# Reading a Nanobody Interface Edit by Edit: Notes on a MutT/NUDIX Protein

Let me start with the two molecules. The target is a MutT/NUDIX family protein from Planococcaceae, a family best known for hydrolysing nucleoside diphosphate derivatives. The binder is a nanobody, numbered here sequentially along its chain.

Target sequence: MEMSNWKGAAGVCINEKNEVLLVLQGVPGEEKKWTVPAGGIEGAETVEQCCTREFFEETGLSVRVIEKLSTRAGEYEDSKVSFEVVYFKVEVTGGEIVLHREDEWIADVAWKPIAEIRELEMTYPDDAELIESLAVQ

Starting nanobody: EVQLLESGGGLVQPGGSLRLSCAASGRKRHVVRMAWFRQAPGKERELVSEISNDDRIYYADSVKGRFTISRDNSKNTLYLQMNSLKPEDTAVYYCNAILLLGPRVTNYWGQGTLVTVSS

Backbone model:
């Protein structure tokens, strides 16, 4: 039995208004949910490089990695997929939010108030707790 | 919608070579891995080779040293170079992709391309 292994990175970006940058995405033709910008490693890049590249590709914003926050890992036994996602705190360094309307996977890119995060339909509901822990009080 | 389209199958003599192609539509950042499967008449579909998003490669024992999987990310295309073909390689070859978005694991399959190895 061969398990397919996937490694990726996610960027948590919070502004001074306690808003987190999220993307509304999902499989084309199906219900979409909110996520932090994230994606899989390509080639020989590091997880930090993956994080900044995916953040830019999905949102149009350039960011730098500030620190590692956590790692989420698991297995989907029926599909024989294991995964590891490294979460980073990131900070905007440039760019503008861009929504690529041609991209059937992404429907929206938006700053969302952290105070309302539990009301959002999130791809990974556990991300809400992490995001809330980073809010400035 | 992700779609996979295979090409390159055909009739070939034992010892010959073929190169299969699989063109994929869609954004590659969600792909866990791509693979070639085959199904011979009266047999179950079996994994031939796979390549992960970080370029780790697997080959079934029956094809090691004869088949080479590769991909061209700029063209979103997966290849299978098949050398030293044998009659037992006769099968319909399928392209497969696994995508992961959140807890959603999705399998996409092509329609297949027939490879016949016969005198």
């Amino acid at each position: 039995m061969e398990m397919s292994n996937w490694k990726g990175a996610a960027g948590v970006c919070i502004n001074e208004k306690n808003e987190v940058l999220l993307v509304l995405q999902g499989v084309p033709g199906e219900e979409k949910k909110w996520t932090v910008p994230a994606g899989g490693i390509e080639g020989a890049e590091t997880v930090e490089q993956c994080c900044t590249r995916e953040f830019f590709e999905e949102t149009g914003l350039s960011v730098r990695v500030i620190e590692k926050l956590s790692t989420r890992a698991g297995e989907y036994e029926d599909s024989k997929v294991s995964f590891e996602v490294v979460y980073f705190k990131v900070e905007v360094t440039g760019g503008e939010i861009v929504l690529h309307r041609e991209d059937e996977w992404i429907a929206d890119v938006a700053w969302k108030p952290i105070a309302e995060i539990r009301e959002l339909e999130m791809t990974y509901p556990d991300d809400a707790e992490l995001i809330e822990s980073l809010a400035v009080q | 919608e992700v779609q996979l389209l295979e090409s390159g199958g055909g009739l070939v003599q034992p010892g010959g070579s073929l190169r299969l192609s699989c063109a994929a539509s869609g954004r590659k950042r969600h792909v866990v891995r791509m693979a070639w499967f085959r199904q011979a008449p009266g047999k179950e579909r079996e994994l031939v080779s796979e390549i992960s998003n970080d370029d780790r490669i697997y080959y079934a024992d029956s094809v090691k040293g004869r088949f080479t999987i590769s991909r061209d990310n700029s063209k979103n295309t997966l290849y299978l170079q098949m050398n030293s073909l044998k009659p037992e390689d006769t099968a319909v070859y399928y392209c497969n992709a696994i995508l992961l978005l959140g807890p959603r694991v999705t399998n996409y399959w092509g329609q297949g391309t027939l490879v016949t190895v016969s005198s």

Everything here, structures and outcomes alike, comes from a structural model: plausible predictions, none tested at the bench.

In the starting design, CDR3 did most of the work. Binder L99, L100 and L101 covered a greasy surface that included target W6, Y76, F83 and W105, while binder R104 paired with target E30. In CDR1, binder R27 and R29 reached acidic target residues, and H30 met Q25 and W105. Each mutant below was built on the best design so far, which I'll call the current lead.

## R29Y, V31I and G102T

Binder R29 made salt bridges to target E58 and D103 and packed against I106. V31 sat lightly near W6, and the backbone of G102 hydrogen-bonded to Y76 and Y124. The triple edit was predicted to be a loss for binding, so the lead stayed. The model could not place these new side chains reliably, so contacts cannot explain the result. Losing R29's positive charge beside acidic residues may have contributed.

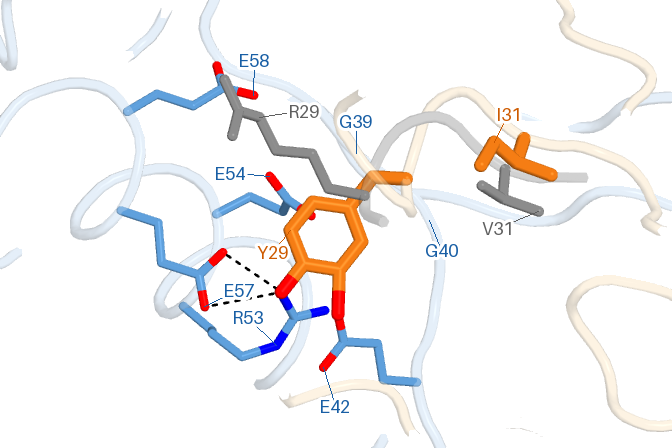
R29Y and V31I near target R53, E54, E57 and E58, with the old side chains in gray, the new ones in orange and the target's residues in blue. These views use one predicted model apiece and draw its polar contacts as dashes; the text follows the consensus of the predictions, so the two can differ.

## R33K, I98R and L101I

Binder R33 lay near target S4, I98 near V81, and L101 packed on Q25, G26 and W105. Introduced into the current lead, these edits were predicted to produce a loss in binding, and they were dropped. Again there was no dependable placement to read. One suspicion is I98R, which put a charge where a greasy side chain had faced a valine.

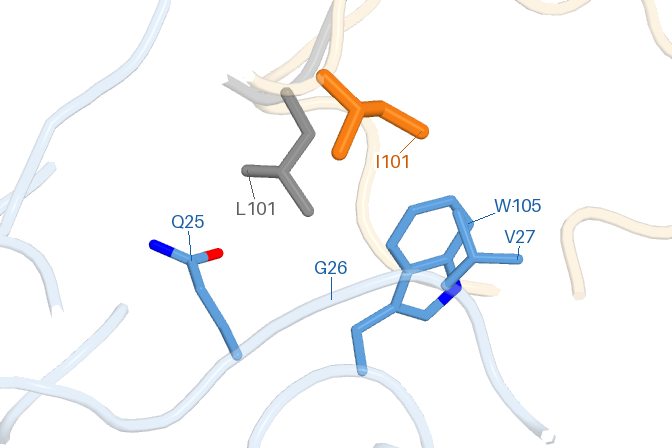
L101I beside target Q25, G26, V27 and W105.

## R33K, D54N and P103E

R33 returned as lysine. Binder D54 sat loosely by target I41 and G43, and P103 packed on Y76. Versus the current lead, this mutant was predicted to bind worse, and the lead was kept. K33 did hydrogen-bond to S4, and the backbone of E103 bonded to Y76. But L101 lost its packing on Q25, and the backbone bonds from E1 to E104 and from G102 to Y76 disappeared. Those losses probably outweighed the gains.

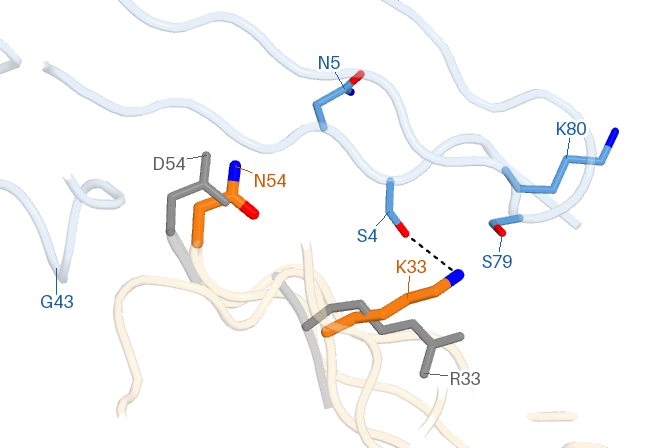
R33K and D54N near target S4, N5, G43, S79 and K80.

## H30S, V31I and P103Y

Binder H30 hydrogen-bonded to target Q25 and packed on W105; V31 was near W6, and P103 lay on Y76. Of the two, the current lead and this mutant, the better predicted binder was the current lead. The new side chains had no trustworthy positions, so the cause stays open. Serine is smaller than histidine and has no ring to set against W105, which may have hurt.

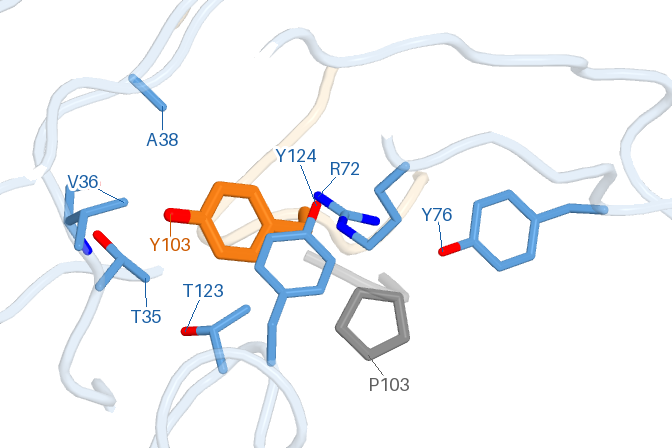
P103Y, with the mutant laid onto the earlier design's pose, near target Y76, T123 and Y124.

## L100M, P103Y and T106Y

Here P103Y came back in different company. Binder L100 packed on target W6, Y76 and F83, P103 on Y76, and T106 only grazed V27. Consider the three edits together: relative to the current lead, predicted affinity was raised, and by a large margin. This mutant became the new lead.

The pose shifted. Y103 now packed on W6, F83, V85, Y87 and Y124, and hydrogen-bonded to R72 and Y87, while its backbone bonded to Y76 and Y124. Y106 packed on V27 and E30 and hydrogen-bonded to E30. M100 met W6 and V81. R33 also gained hydrogen bonds to the backbone of S79 and K80. Tyrosine's ring and hydroxyl suit such a mixed pocket, though the three edits were never separated.

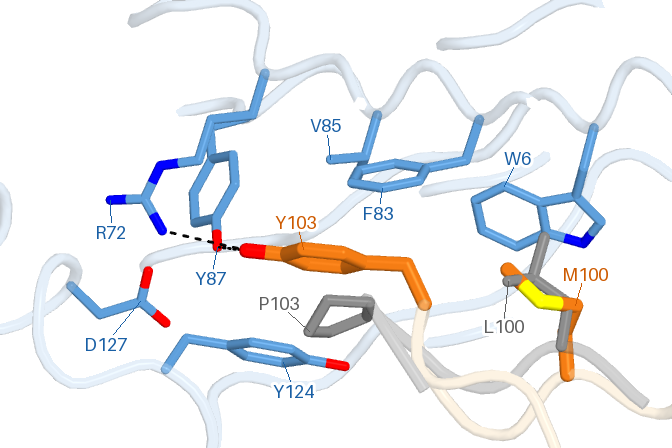
P103Y and L100M, with the old binder laid onto the new pose, near target W6, R72, F83, V85, Y87 and Y124.

## G102R, Y103K and Y108R

In the new lead, binder G102 sat close to target W6, A38 and Y124, Y103 filled the pocket just described, and Y108 brushed V27. Computed against the current lead, this triple edit came out strongly negative for binding, and the lead held. None of the new side chains was placed with confidence. Still, lysine has no aromatic ring to replace Y103's packing, a likely part of the cost.

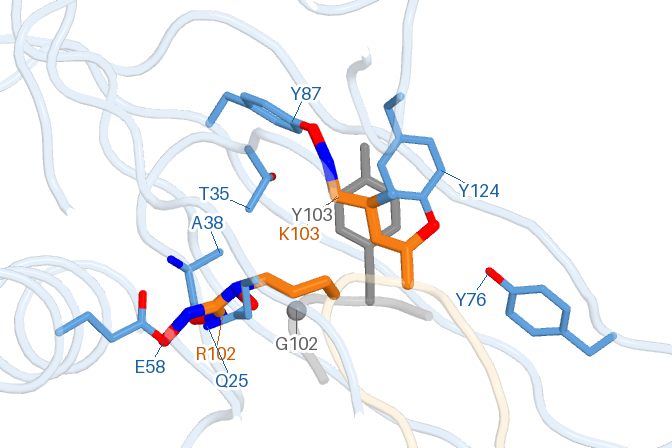
Y103K and G102R near target Q25, T35, A38, Y76, Y87 and Y124.

## R33I, L101N and Y103L

Binder R33 hydrogen-bonded to target S4 and to the backbone of S79 and K80. L101 packed on Q25, G26 and W105, and Y103 held its pocket. The combination was predicted to be a large loss for binding, so it went no further. I33 kept only packing on S4, N101 kept only W105, and L103 lost F83 and both side-chain hydrogen bonds. Leucine is greasy but has no hydroxyl, so it probably served only part of this pocket.

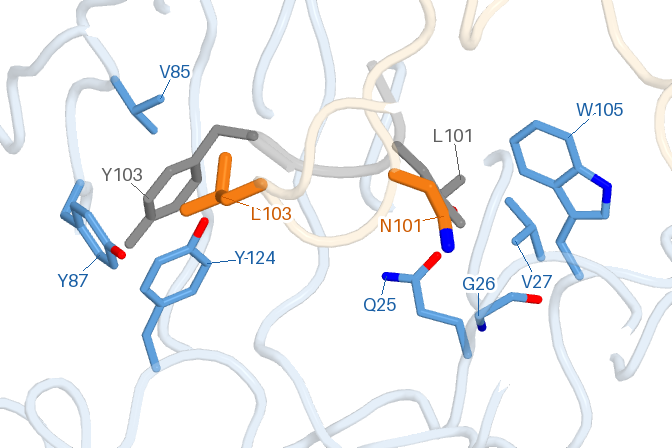
Y103L and L101N near target Q25, G26, V85, Y87, W105 and Y124.

## I98F, R104K and N107L

Binder I98 packed on target S79, R104 paired with E30 and touched Y124, and N107 hovered near S79. Introduced into the current lead, these edits were predicted to produce a large loss in binding; the lead remained. Yet F98 gained W6 and V81, L107 packed on Y76 and S79, and K104 kept its salt bridge. The pose moved, and R33 lost its bonds to S4 and the K80 backbone. The contacts do not fully explain so large a drop.

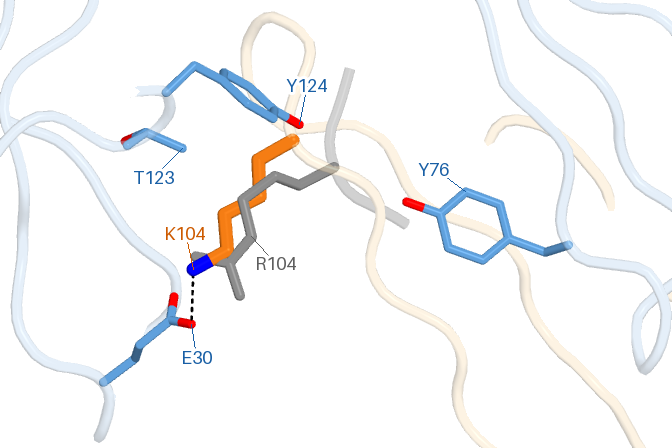
R104K near target E30, Y76, T123 and Y124.

## R33K, Y103Q and Y108R

This mutant tested a polar, uncharged side chain in the Y103 pocket, alongside lysine at R33 and arginine at Y108. Versus the current lead, it was predicted to bind worse, and the lead was retained. Q103 kept its hydrogen bonds to target R72 and Y87 but lost packing on W6 and Y87. K33 lost the hydrogen bond to S4. Polarity without an aromatic ring seems not to have been enough.

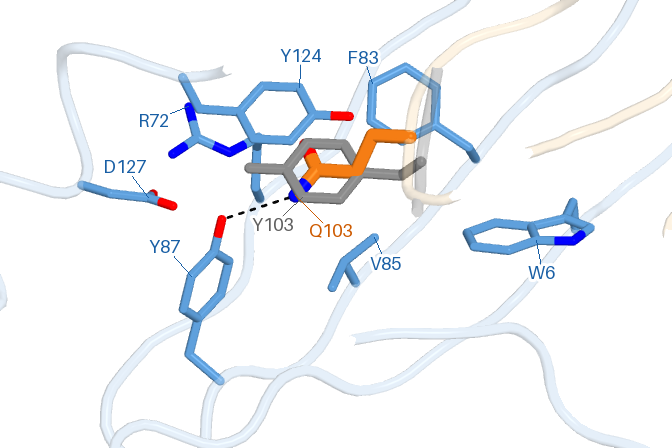
Y103Q near target W6, R72, F83, V85, Y87 and Y124.

## R27Y, I98Y and Y106E

Binder R27 packed on target E102 and hydrogen-bonded to its backbone, I98 lay on S79, and Y106 engaged V27 and E30. Of the two, the better predicted binder was the current lead, by a wide margin over this mutant. Y27 moved onto W105 and Y98 kept S79, but E106 found no steady partner. A negative side chain facing E30 would be expected to be repelled, which may explain that part.

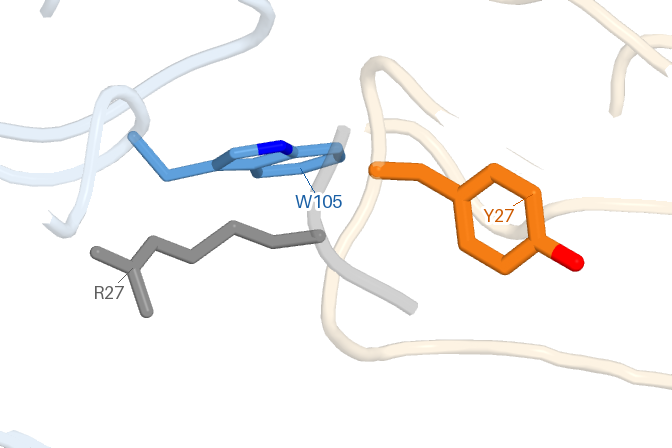
R27Y beside target W105, with the old binder laid onto the new pose.

## R29K, G102S and R104K

Binder R29 held a salt bridge to target E57, G102 sat near Y124, and R104 bridged to E30. R104K had appeared before, with other partners. Consider the trio: relative to the current lead, predicted affinity was raised, and this mutant took over as lead.

K29 now bridged to E54, E57 and E104, despite sitting near the like-charged R53. S102 hydrogen-bonded to Y124 and packed on it. K104 kept E30 and its backbone bond to Y124. The broader acidic pairing and the small polar serine probably helped, but their shares are unknown.

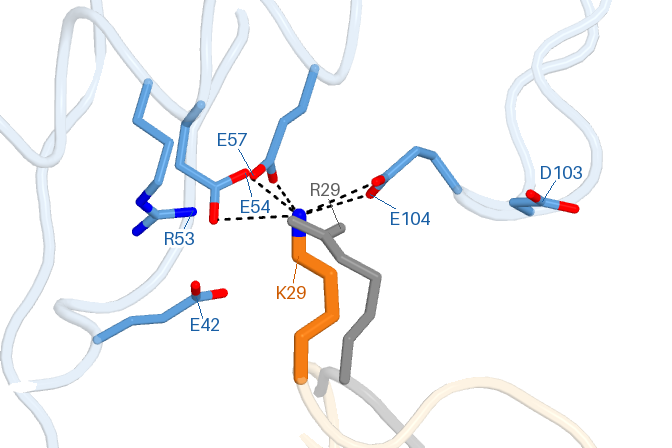
R29K near target R53, E54, E57, D103 and E104.

## S102R, Y103T and Y106S

All three positions already touched the target: S102 at Y124, Y103 in its pocket, Y106 at V27 and E30. Computed against the current lead, the outcome was strongly negative for binding, and the lead stood. R102 found hydrogen bonds to Q25 and T35, but T103 lost W6, V85 and Y87, and S106 lost E30. Two tyrosines had given way to much smaller side chains, a likely reason for the drop.

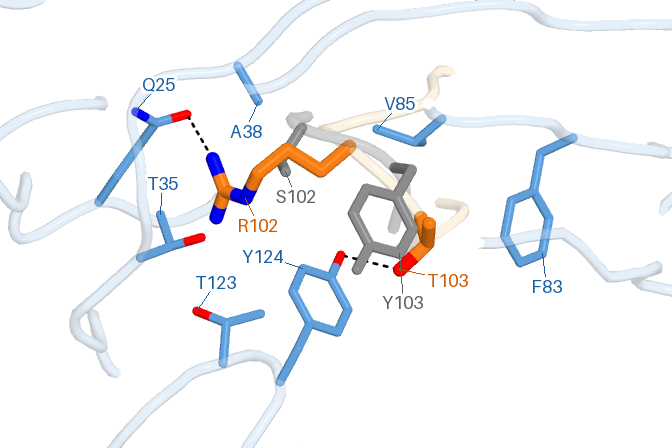
Y103T and S102R near target Q25, T35, A38, F83, V85 and Y124.

## E50D, Y103V and Y108R

Binder E50 only skimmed target M1 and E2, and Y108 only skimmed V27, so Y103 was the heavily engaged position. This triple edit was predicted to be a large loss for binding and was set aside. V103 still packed on W6, F83, V85 and Y124, but its side chain could not hydrogen-bond to R72 or Y87. Greasy contact alone again looked insufficient.

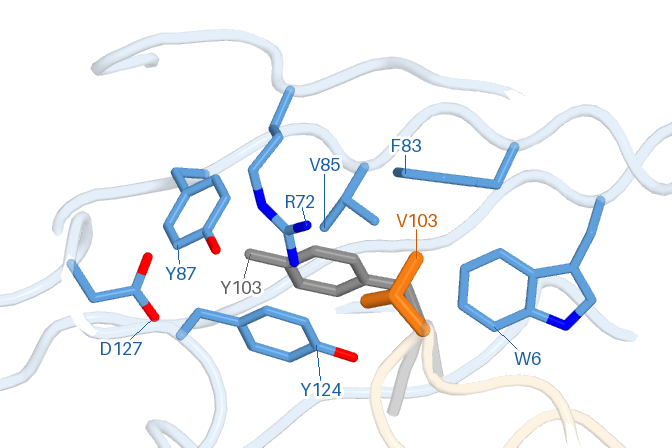
Y103V near target W6, R72, F83, V85, Y87 and Y124.

## K29F, H30D and S102N

K29 carried the salt bridges to target E54, E57 and E104, H30 packed on W105, and S102 bonded to Y124. Introduced into the current lead, these edits were predicted to produce a loss in binding, so the lead was unchanged. F29 packed on W105, D30 hydrogen-bonded to W6, and N102 reached T35 and the V36 backbone. Those new contacts apparently did not repay the lost charge pairing at position 29.

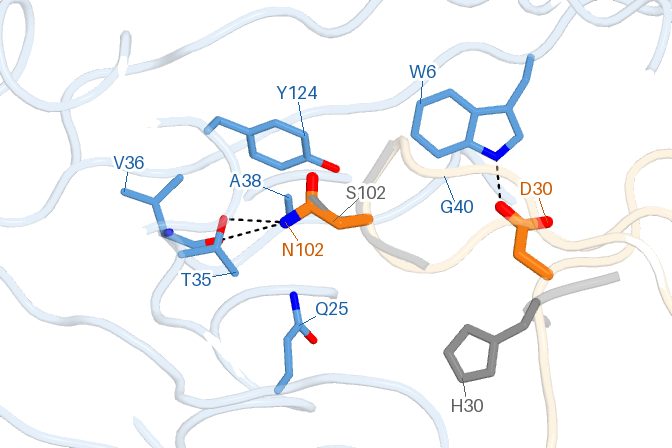
S102N and H30D near target W6, Q25, T35, V36 and Y124.

## L99V, Y103K and K104R

Binder L99 packed on target W105, and K104 bridged to E30. Versus the current lead, this mutant was predicted to bind far worse, and the lead carried on. V99 kept W105 and R104 kept E30, but K103 retained only packing on Y124, and the pose shifted. The emptied tyrosine pocket is the most visible damage.

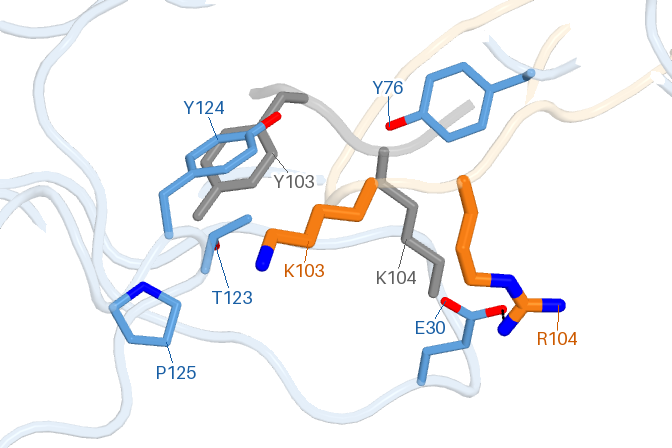
Y103K and K104R, with the old binder laid onto the new pose, near target E30, Y76, T123 and Y124.

## R33T, R56H and I98L

Binder R33 packed on target M1 and hydrogen-bonded to S4 and the S79 and K80 backbone. R56 touched nothing steadily, and I98 lay on S79. Of the two, the better predicted binder was the current lead, not this mutant. T33 lost every steady contact, H56 still had none, and L98 moved to V81. Threonine is probably too short to replace arginine's reach.

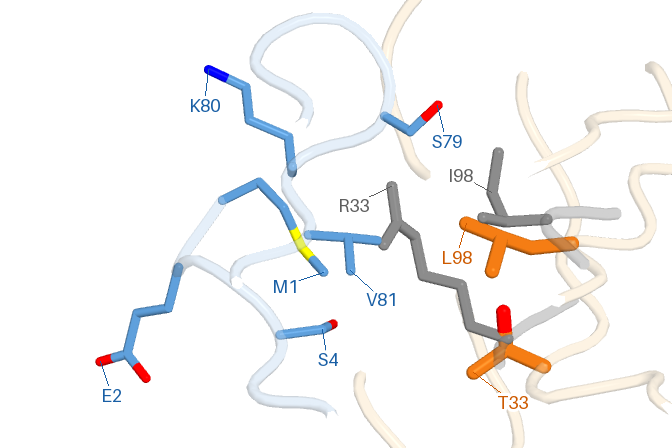
R33T and I98L near target M1, S4, S79, K80 and V81.

## V32A, L101F and Y103R

Binder V32 lay near target S4, W6 and V81, L101 packed on Q25, G26, V27 and W105, and Y103 sat in its pocket. Consider this last set: relative to the current lead, predicted affinity was lowered, and substantially. F101 kept most of its neighbours and added T123. R103 made a salt bridge to D126 but otherwise packed only on Y124, and the pose shifted. One new charge pair probably could not replace the tyrosine's many contacts.

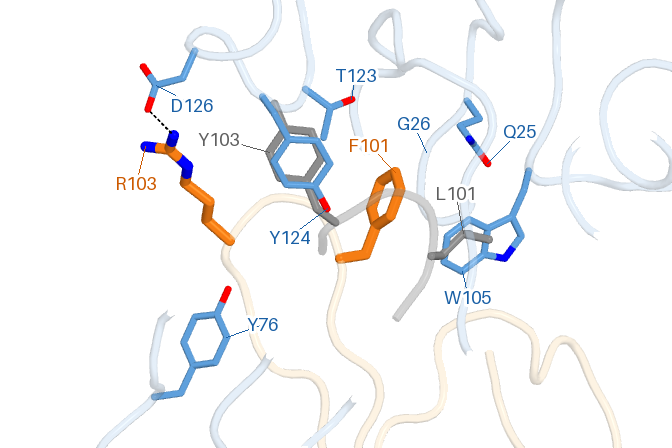
Y103R and L101F, with the old binder laid onto the new pose, near target Q25, G26, W105, Y124 and D126.

## The final design

The overall best was therefore the R29K, G102S and R104K mutant, which also carried L100M, P103Y and T106Y. It was predicted to bind far better than the starting design.

Final nanobody: EVQLLESGGGLVQPGGSLRLSCAASGRKKHVVRMAWFRQAPGKERELVSEISNDDRIYYADSVKGRFTISRDNSKNTLYLQMNSLKPEDTAVYYCNAILMLSYKVYNYWGQGTLVTVSS

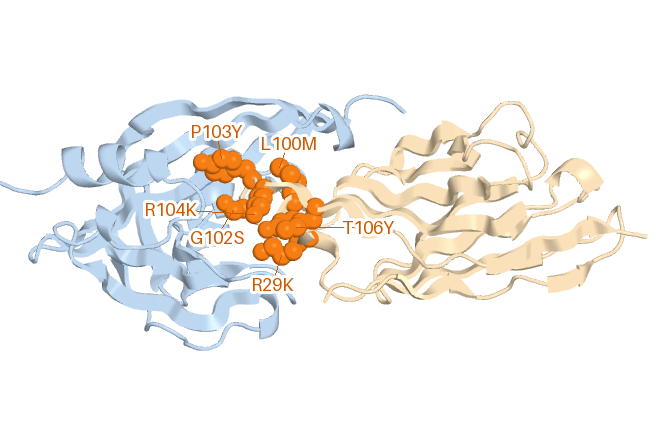
The whole final complex, with the target in pale blue, the binder in pale orange and the side chains that differ from the start shown as orange spheres.

## What this target wants from a binder

The predictions favor a tyrosine at binder position 103, where target W6, F83, V85, Y87 and Y124 offer packing and R72 and Y87 offer hydrogen bonds. Once it was in the lead, every mutant that replaced it, with lysine, leucine, glutamine, threonine, valine or arginine, ranked worse. Other edits always came along, and tyrosine itself failed in its first combination, so context matters.

Around it, they favor a positive side chain at 29 facing target E54, E57 and E104, and one at 104 for E30, where both lysine and arginine kept the salt bridge. Position 106 suits tyrosine, with glutamate a poor prospect beside E30. Serine at 102 fits near Y124. Arginine at 33 looks worth keeping for S4 and the S79 and K80 backbone, and leucines at 99 and 101 for W105.

What to avoid, with the same caution about combined edits, is trading the 103 ring for charge or plain grease, removing the positive charge at 29, or shortening the side chain at 33. New contacts alone are no guarantee: several losing mutants gained some.